Mutational analysis of a nanobody designed against a PAAR domain protein

The target was a PAAR domain-containing protein from Oxalobacteraceae, and the sequence used may represent a single domain of it. The binder was a 124-residue nanobody (VHH). All complexes described here were modeled, and all binding outcomes are predictions drawn from those models rather than measurements.

Target sequence: MSIVGFIVVGDRTSHGGVALTGDQTWLVDGAAVARMGDLVSCPRCQRTVSIATSKDPAFTSFGAPAAFDGDRTDCGAILYSRHNAHAGLSDGAGA

Starting nanobody sequence: QVQLVESGGGLVQAGGSLRLSCAASGRTSSINSMGWFRQAPGKEREFVAAIYLSDGDTYYADSVKGRFTISRDNAKNTVYLQMNSLKPEDTAVYYCAASERYFRGSGTGPYDYWGQGTQVTVSS

A model of the two together, with the target as the first chain:
């Protein structure tokens, strides 16, 4: 509950897809963090889709909010973070 | 606000060395990490090196390991990039960046502040 992992390039979706793009200036364990608007493959929908939600819209890089475990693509697929419990949403400063 | 000022760029022969500096000013107590990126013409900006200010841990791109060293001066919130054994492929505009973000886990970014860049040109 209190730690929700970042989505990174390579993370999978409930539609069997894979996050394809992310912010190359923001790496977690060597993988770029994906944000709203980043591209995701979708074999079920037979197209490339975009990340459509963010669990923390204020946590941005270059104006695009990061995506987290449970965020969705524009086709409705659920994104799964491989970094749950390791690298994720941090409130740090008591916002 | 935080301001970043790079210095030390220039023209150097292959095999030579340069030391880049990045001085942070303003509300510097909020900075958790600083790093260097570079961008050659027609290419995306790429990660070079980063340092976490709390514990001094460093991270390097594979292309620069063993040749470049990032370090810091805690008293002045200044980081340095010592670049040795320079190659023409290292030619780029080098940018300093700083992050205020906390998150669980290791990584580099997201970067909240960016400098204006300093040109490094390595001639053969």
């Amino acid at each position: 509950m209190s730690i929700v992992g970042f989505i990174v390039v390579g993370d999978r979706t409930s539609h069997g897809g894979v996050a394809l793009t992310g912010d190359q200036t923001w790496l977690v364990d060597g993988a770029a963090v994906a944000r709203m608007g980043d591209l995701v493959s979708c074999p079920r929908c037979q197209r490339t889709v975009s990340i459509a939600t963010s669990k923390d819209p204020a946590f941005t890089s270059f104006g695009a909010p990061a995506a987290f475990d449970g965020d969705r693509t524009d086709c409705g697929a659920i994104l799964y973070s491989r970094h749950n419990a390791h690298a994720g949403l941090s409130d740090g400063a008591g916002a | 606000q935080v301001q970043l000022v790079e210095s030390g760029g220039g023209l150097v022969q292959a095999g030579g060395s340069l030391r880049l500096s990045c001085a942070a000013s303003g509300r510097t107590s909020s900075i958790n990490s600083m790093g260097w990126f570079r961008q050659a013409p027609g290419k995306e900006r790429e990660f070079v090196a980063a340092i976490y200010l709390s514990d001094g841990d460093t991270y390097y791109a594979d292309s620069v390991k063993g040749r470049f060293t990032i370090s810091r001066d805690n008293a002045k919130n200044t980081v340095y990039l010592q670049m040795n054994s320079l190659k023409p492929e290292d030619t780029a505009v080098y940018y300093c960046a700083a992050s205020e973000r906390y998150f669980r886990g290791s990584g580099t970014g997201p970067y909240d502040y960016w400098g204006q860049g300093t040109q490094v040109t390595v001639s053969s």

Residues are numbered sequentially along each chain, not by an antibody scheme. The site lay in target loops, around Ile3 and Phe6, the stretch from Gln24 to Asp29, Phe59 to Phe62, and the segment around Gly88. In the starting model the nanobody engaged it mainly through its third complementarity-determining region (CDR3), while framework Phe37 packed on target Thr25 and framework Trp114 on target Thr25 and Phe62. All mutations were made in the nanobody. Each step was compared with the parent sequence, meaning the best design up to that point.

Step 1. Y102D + F103W was predicted to bind worse than the starting sequence. In the parent, CDR3 Tyr102 had only grazed target Phe59, while its neighbor Phe103 packed on target Phe6 and Val28. The variant could not be placed with confidence, so its contacts were unknown. A negative charge beside a hydrophobic patch could have been costly, as could a larger ring, but this step did not separate the two. Neither mutation was kept.

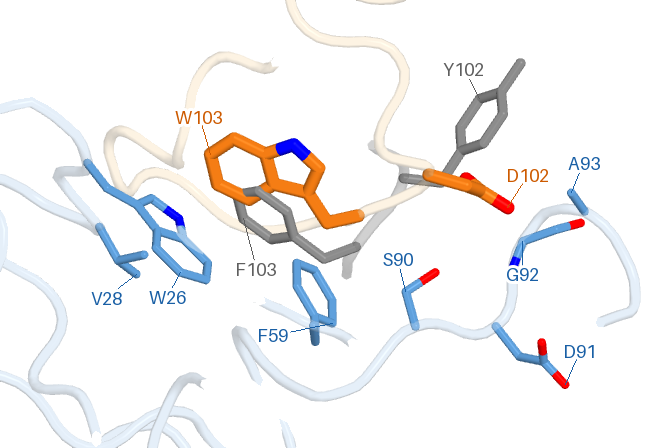
Y102D + F103W laid onto the parent's pose near target Trp26, Val28 and Phe59, with old side chains in gray, new ones in orange and target residues in blue. Dashes in these pictures mark polar contacts in a single prediction; the discussion ignores those that don't recur across predictions.

Step 2. With F103H + G109L, computed binding went down. Histidine put a smaller, more polar ring in place of the phenylalanine that had rested on target Phe6 and Val28. Leucine added bulk where Gly109 had lightly touched target Thr25 and Trp26. No reliable pose emerged, and either poorer hydrophobic packing or crowding might have been responsible. The starting sequence remained the parent.

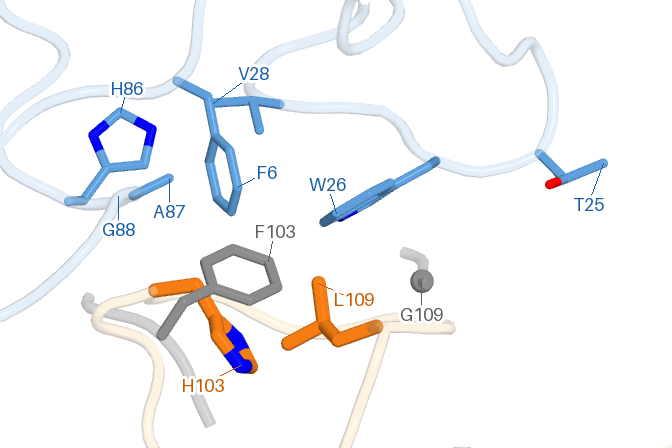
F103H + G109L with target Phe6, Thr25, Trp26 and Val28.

Step 3. P110W ranked lower than the parent and was discarded. CDR3 Pro110 had packed on target Trp26 and Phe59, a favorable arrangement because the proline ring stacks well against aromatic faces while restraining its own backbone. The tryptophan variant had no dependable placement. Its larger ring may not have fitted the same space, and the loop may also have lost useful rigidity.

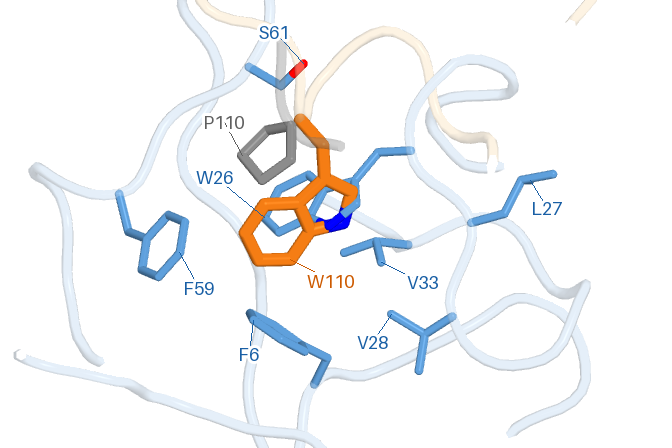
P110W laid onto the parent's pose, with target Trp26 and Phe59.

Step 4. R104F was predicted to bind better. CDR3 Arg104 had packed on target Ile3 and formed a backbone-to-backbone hydrogen bond with target Gly88. Phe104 preserved both interactions and extended the packing to target Met1, Leu89 and Ser90. These surroundings were largely nonpolar, so an aromatic ring probably suited them better than a flexible, charged side chain that had no salt bridge to make. The R104F variant became the parent sequence.

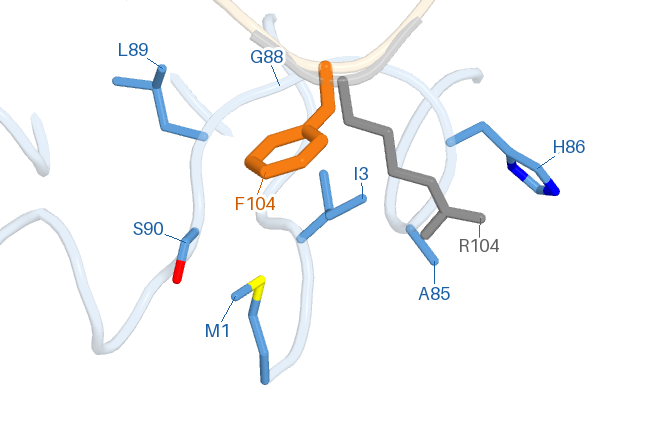
R104F with target Met1, Ile3, Gly88, Leu89 and Ser90.

Step 5. G107F sent computed binding sharply down. CDR3 Gly107 had made only marginal contact with target Leu27 and Val28, and the variant yielded no trustworthy pose. Although those target residues were hydrophobic, the glycine sat between nanobody Ser106 and Thr108, both hydrogen bonded to the target. A ring at this position may have prevented the close approach that those bonds required.

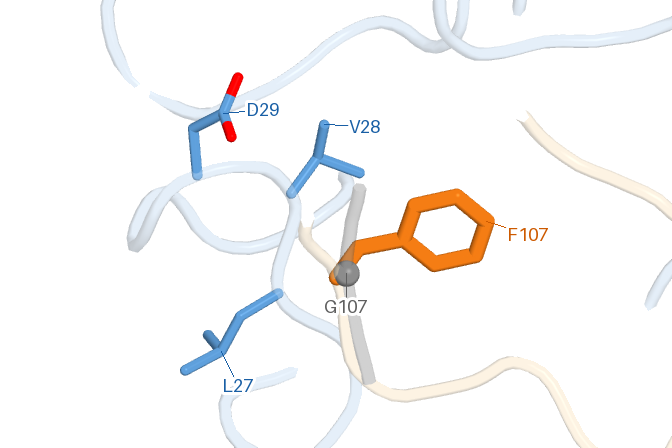
G107F with target Leu27, Val28 and Asp29.

Step 6. G109K ranked far below the parent. Gly109 had brushed target Thr25 and Trp26, and with lysine in its place the model no longer settled on a confident complex. The mutation introduced both length and positive charge immediately before nanobody Pro110. Either could have been unfavorable, as could the loss of the backbone freedom that glycine provides.

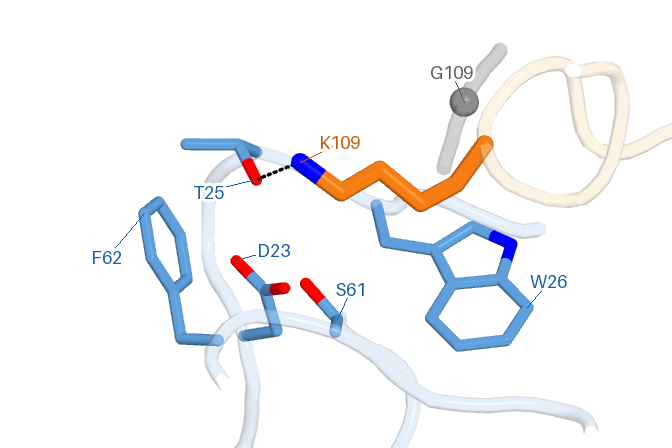
G109K with target Asp23, Thr25 and Trp26.

Step 7. G109Y was also predicted to bind much worse. An aromatic side chain could in principle have stacked on target Trp26, which the glycine had scarcely touched, but the variant's position on the target was uncertain. Since an uncharged residue had now fared poorly as well, limited space or backbone geometry seemed a likelier explanation than charge alone.

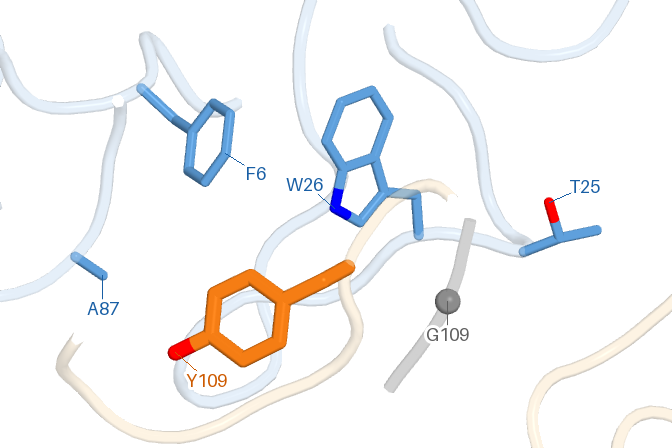
G109Y with target Phe6, Thr25, Trp26 and Ala87.

Step 8. After Y111S, computed binding fell steeply. CDR3 Tyr111 had made only slight contact with target Thr25, and the serine variant could not be positioned reliably. So small a contact did not account for so large a loss. The tyrosine ring may have supported the shape of CDR3 from within the nanobody, although this was not established.

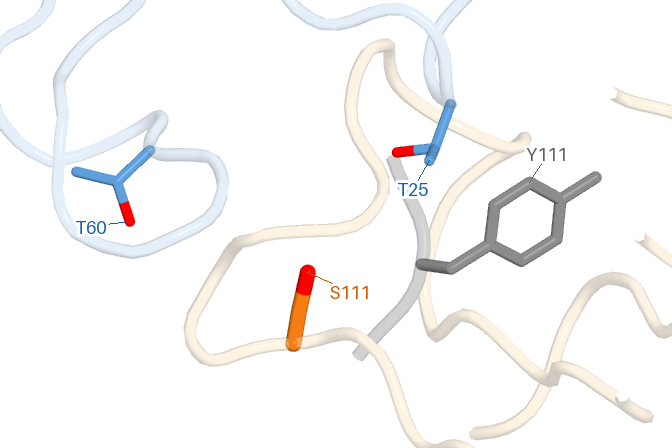
Y111S laid onto the parent's pose, with target Thr25 and Thr60.

Step 9. G109I ranked much lower than the parent. The light contact of Gly109 with target Thr25 and Trp26 gave way to a model with no well-defined binding position. Isoleucine branches close to the backbone and restricts its conformation. Charged, aromatic and aliphatic replacements had now each lowered predicted binding on their own, which suggested that the position depended on the small size or flexibility of glycine.

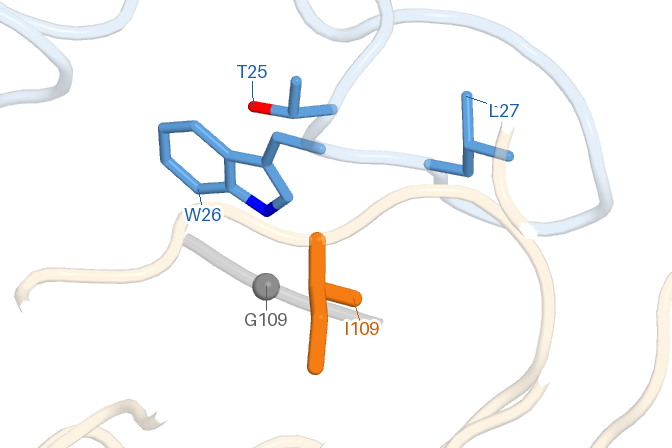
G109I with target Thr25, Trp26 and Leu27.

Step 10. For T108L + P110H, the prediction was much weaker binding. CDR3 Thr108 had formed a backbone-to-backbone hydrogen bond with target Leu27, and Pro110 had lain against target Trp26 and Phe59. Neither interaction could be assessed in the poorly determined variant complex. Loss of the proline was a plausible cause, given step 3, but leucine was not tested alone and its contribution remained unknown.

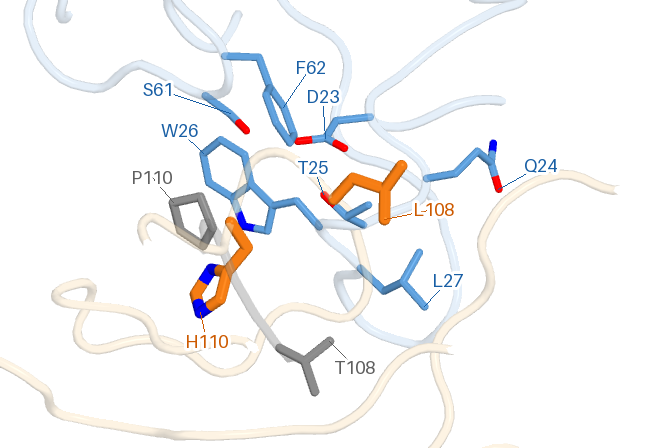
T108L + P110H laid onto the parent's pose, with target Thr25, Trp26 and Leu27.

Step 11. S106T lowered computed binding. In the parent, the backbone of CDR3 Ser106 was hydrogen bonded to the backbone of target Asp29. Thr106 lacked this bond and only skimmed target Val28 and Asp29. Threonine differs from serine by a single methyl group, but that branch may have shifted the loop enough to break the bond, without adding useful packing. Serine was retained.

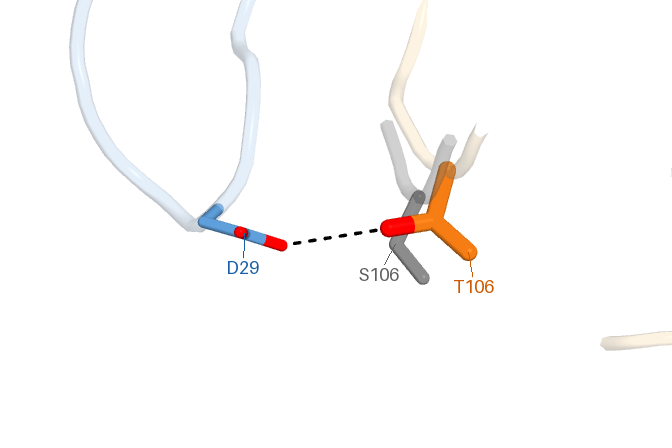
S106T with target Asp29.

Step 12. G105T was predicted to bind far worse than the parent. CDR3 Gly105 had been in faint contact with target His86 and Ala87, and no confident placement was found for the threonine variant. The glycine lay between nanobody Phe104 and Ser106, whose backbones bonded to different target loops. It may have allowed a bend between those anchors that a branched residue could not easily adopt.

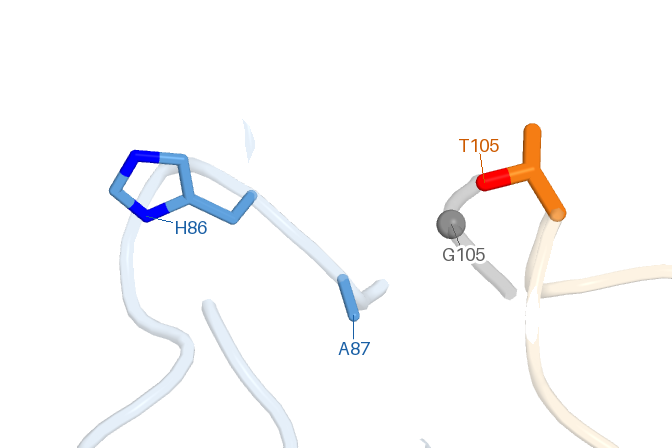
G105T laid onto the parent's pose, with target His86 and Ala87.

Step 13. G105P + G109R likewise ranked far lower. The pair removed the glycine beside target His86 and Ala87 together with the one beside target Thr25 and Trp26, and the resulting pose was unreliable. Proline constrains the backbone, while arginine adds bulk and charge. Both positions had already been sensitive to single mutations, so the loss could not be assigned to one of them.

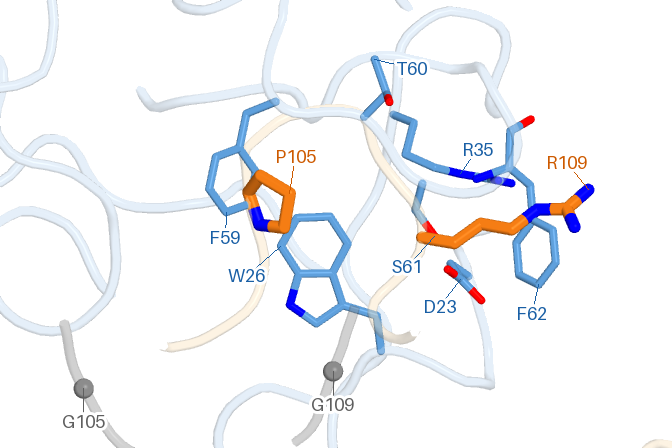
G105P + G109R laid onto the parent's pose, with target Trp26, Phe59 and Phe62.

Step 14. R101T produced a large drop in computed binding. CDR3 Arg101 had packed on target Phe59 and hydrogen bonded to the backbone of target Thr60. Arginine can do both because its long side chain lies along an aromatic ring and ends in hydrogen bond donors. The variant gave no credible pose, and threonine was probably too short to fill either role.

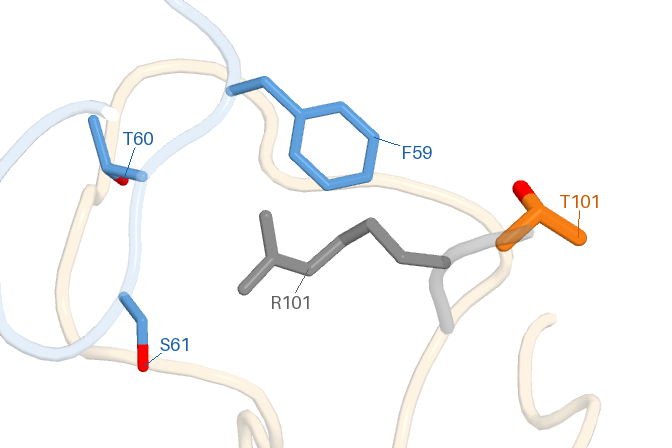
R101T laid onto the parent's pose, with target Phe59, Thr60 and Ser61.

Step 15. G107Y ranked well below the parent, a large loss. As with phenylalanine in step 5, placing a ring where Gly107 had just reached target Leu27 and Val28 left the complex ill defined. The added hydroxyl did not rescue the substitution, consistent with a problem of bulk or backbone shape. The parent still carried R104F alone.

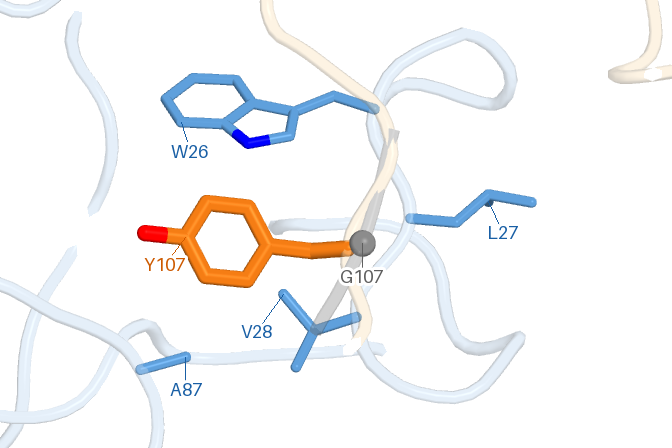
G107Y with target Trp26, Leu27 and Val28.

Step 16. With Y102S + T108I, computed binding went up sharply. Ser102 touched target Phe59 and Leu89 only lightly, as Tyr102 had in the parent. Ile108 kept the backbone hydrogen bond to target Leu27 and now also packed against that residue. Isoleucine shares the branched shape of threonine but is nonpolar, so it may have added hydrophobic contact without disturbing the backbone. That was the visible change at the interface, but neither mutation was tested alone and the gain belonged to the pair. Both joined R104F in the parent sequence.

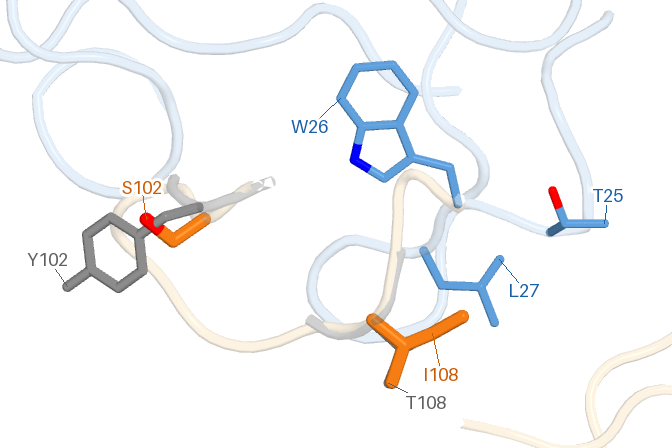
Y102S + T108I with target Thr25, Trp26 and Leu27.

Step 17. F103W ranked higher than the new parent and was carried forward. Trp103 packed on target Phe6 and Val28, the same partners as Phe103, so no new partner explained the gain. The larger indole ring may have covered that hydrophobic patch more fully. This result pointed to Y102D as the likelier source of the loss in step 1, although the surrounding sequence had changed in the meantime.

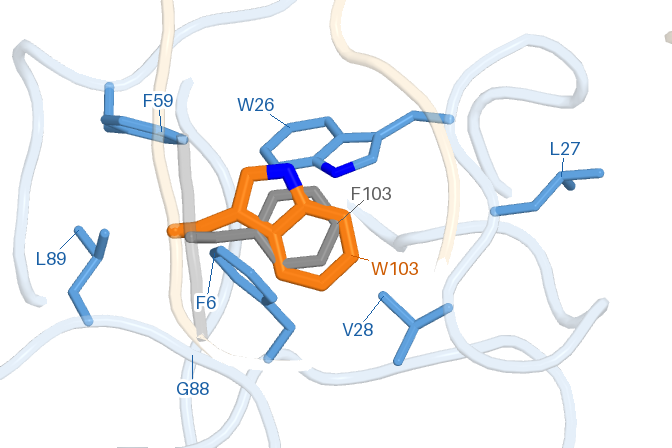
F103W with target Phe6, Trp26, Val28 and Leu89.

Step 18. G109Y, applied to the updated parent, was predicted to bind much worse. Gly109 had still been just touching target Thr25 and Trp26, and tyrosine again left the nanobody without a dependable pose. The mutations acquired since step 7 had apparently not relaxed the constraint at this position, and the glycine was kept.

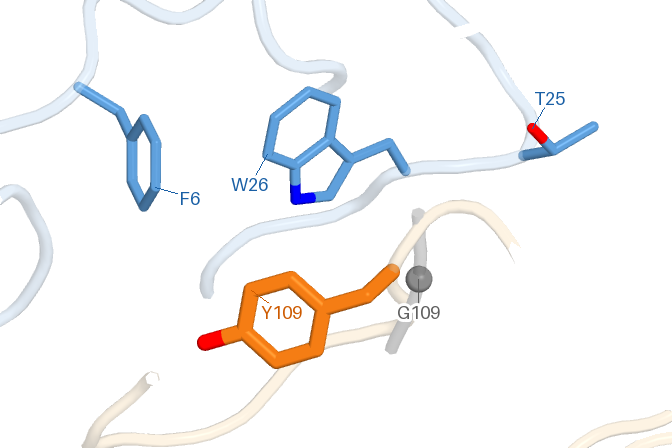
G109Y with target Phe6, Thr25 and Trp26.

The best design overall was that of step 17, carrying Y102S + F103W + R104F + T108I. It ranked far higher than the starting nanobody, and its interface was predicted with confidence.

Final nanobody sequence: QVQLVESGGGLVQAGGSLRLSCAASGRTSSINSMGWFRQAPGKEREFVAAIYLSDGDTYYADSVKGRFTISRDNAKNTVYLQMNSLKPEDTAVYYCAASERSWFGSGIGPYDYWGQGTQVTVSS

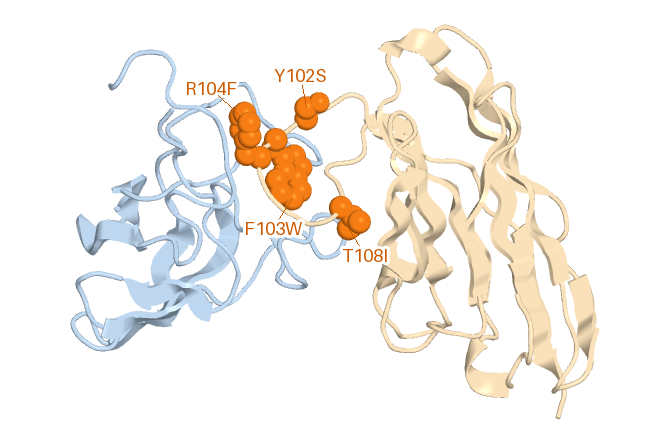
The whole final complex, with the target in pale blue, the nanobody in pale orange and the side chains that differ from the start as orange spheres.

Overall, the predictions favored hydrophobic packing on a CDR3 that kept its backbone hydrogen bonds to target Leu27, Asp29 and Gly88. They preferred tryptophan at nanobody position 103 against target Phe6 and Val28, and phenylalanine at 104 against target Met1, Ile3 and Leu89. Isoleucine at 108, packed on target Leu27, was favored in combination with serine at 102. They also supported keeping the long Arg101 beside target Phe59 and Thr60, the compact Pro110 on target Trp26 and Phe59, and the unbranched Ser106 at target Asp29. In the framework, which was not mutated, Phe37, Phe47 and Trp114 supplied aromatic packing on target Thr25, Leu27 and Phe62 in the final model.

The changes to avoid, according to the models, were bulky or branched replacements for nanobody Gly105, Gly107 and Gly109, and truncation of Tyr111 to serine. These residues made little contact with the target, yet every variant that altered one of them was predicted to bind worse, probably because they let the loop take its shape and sit close to the surface.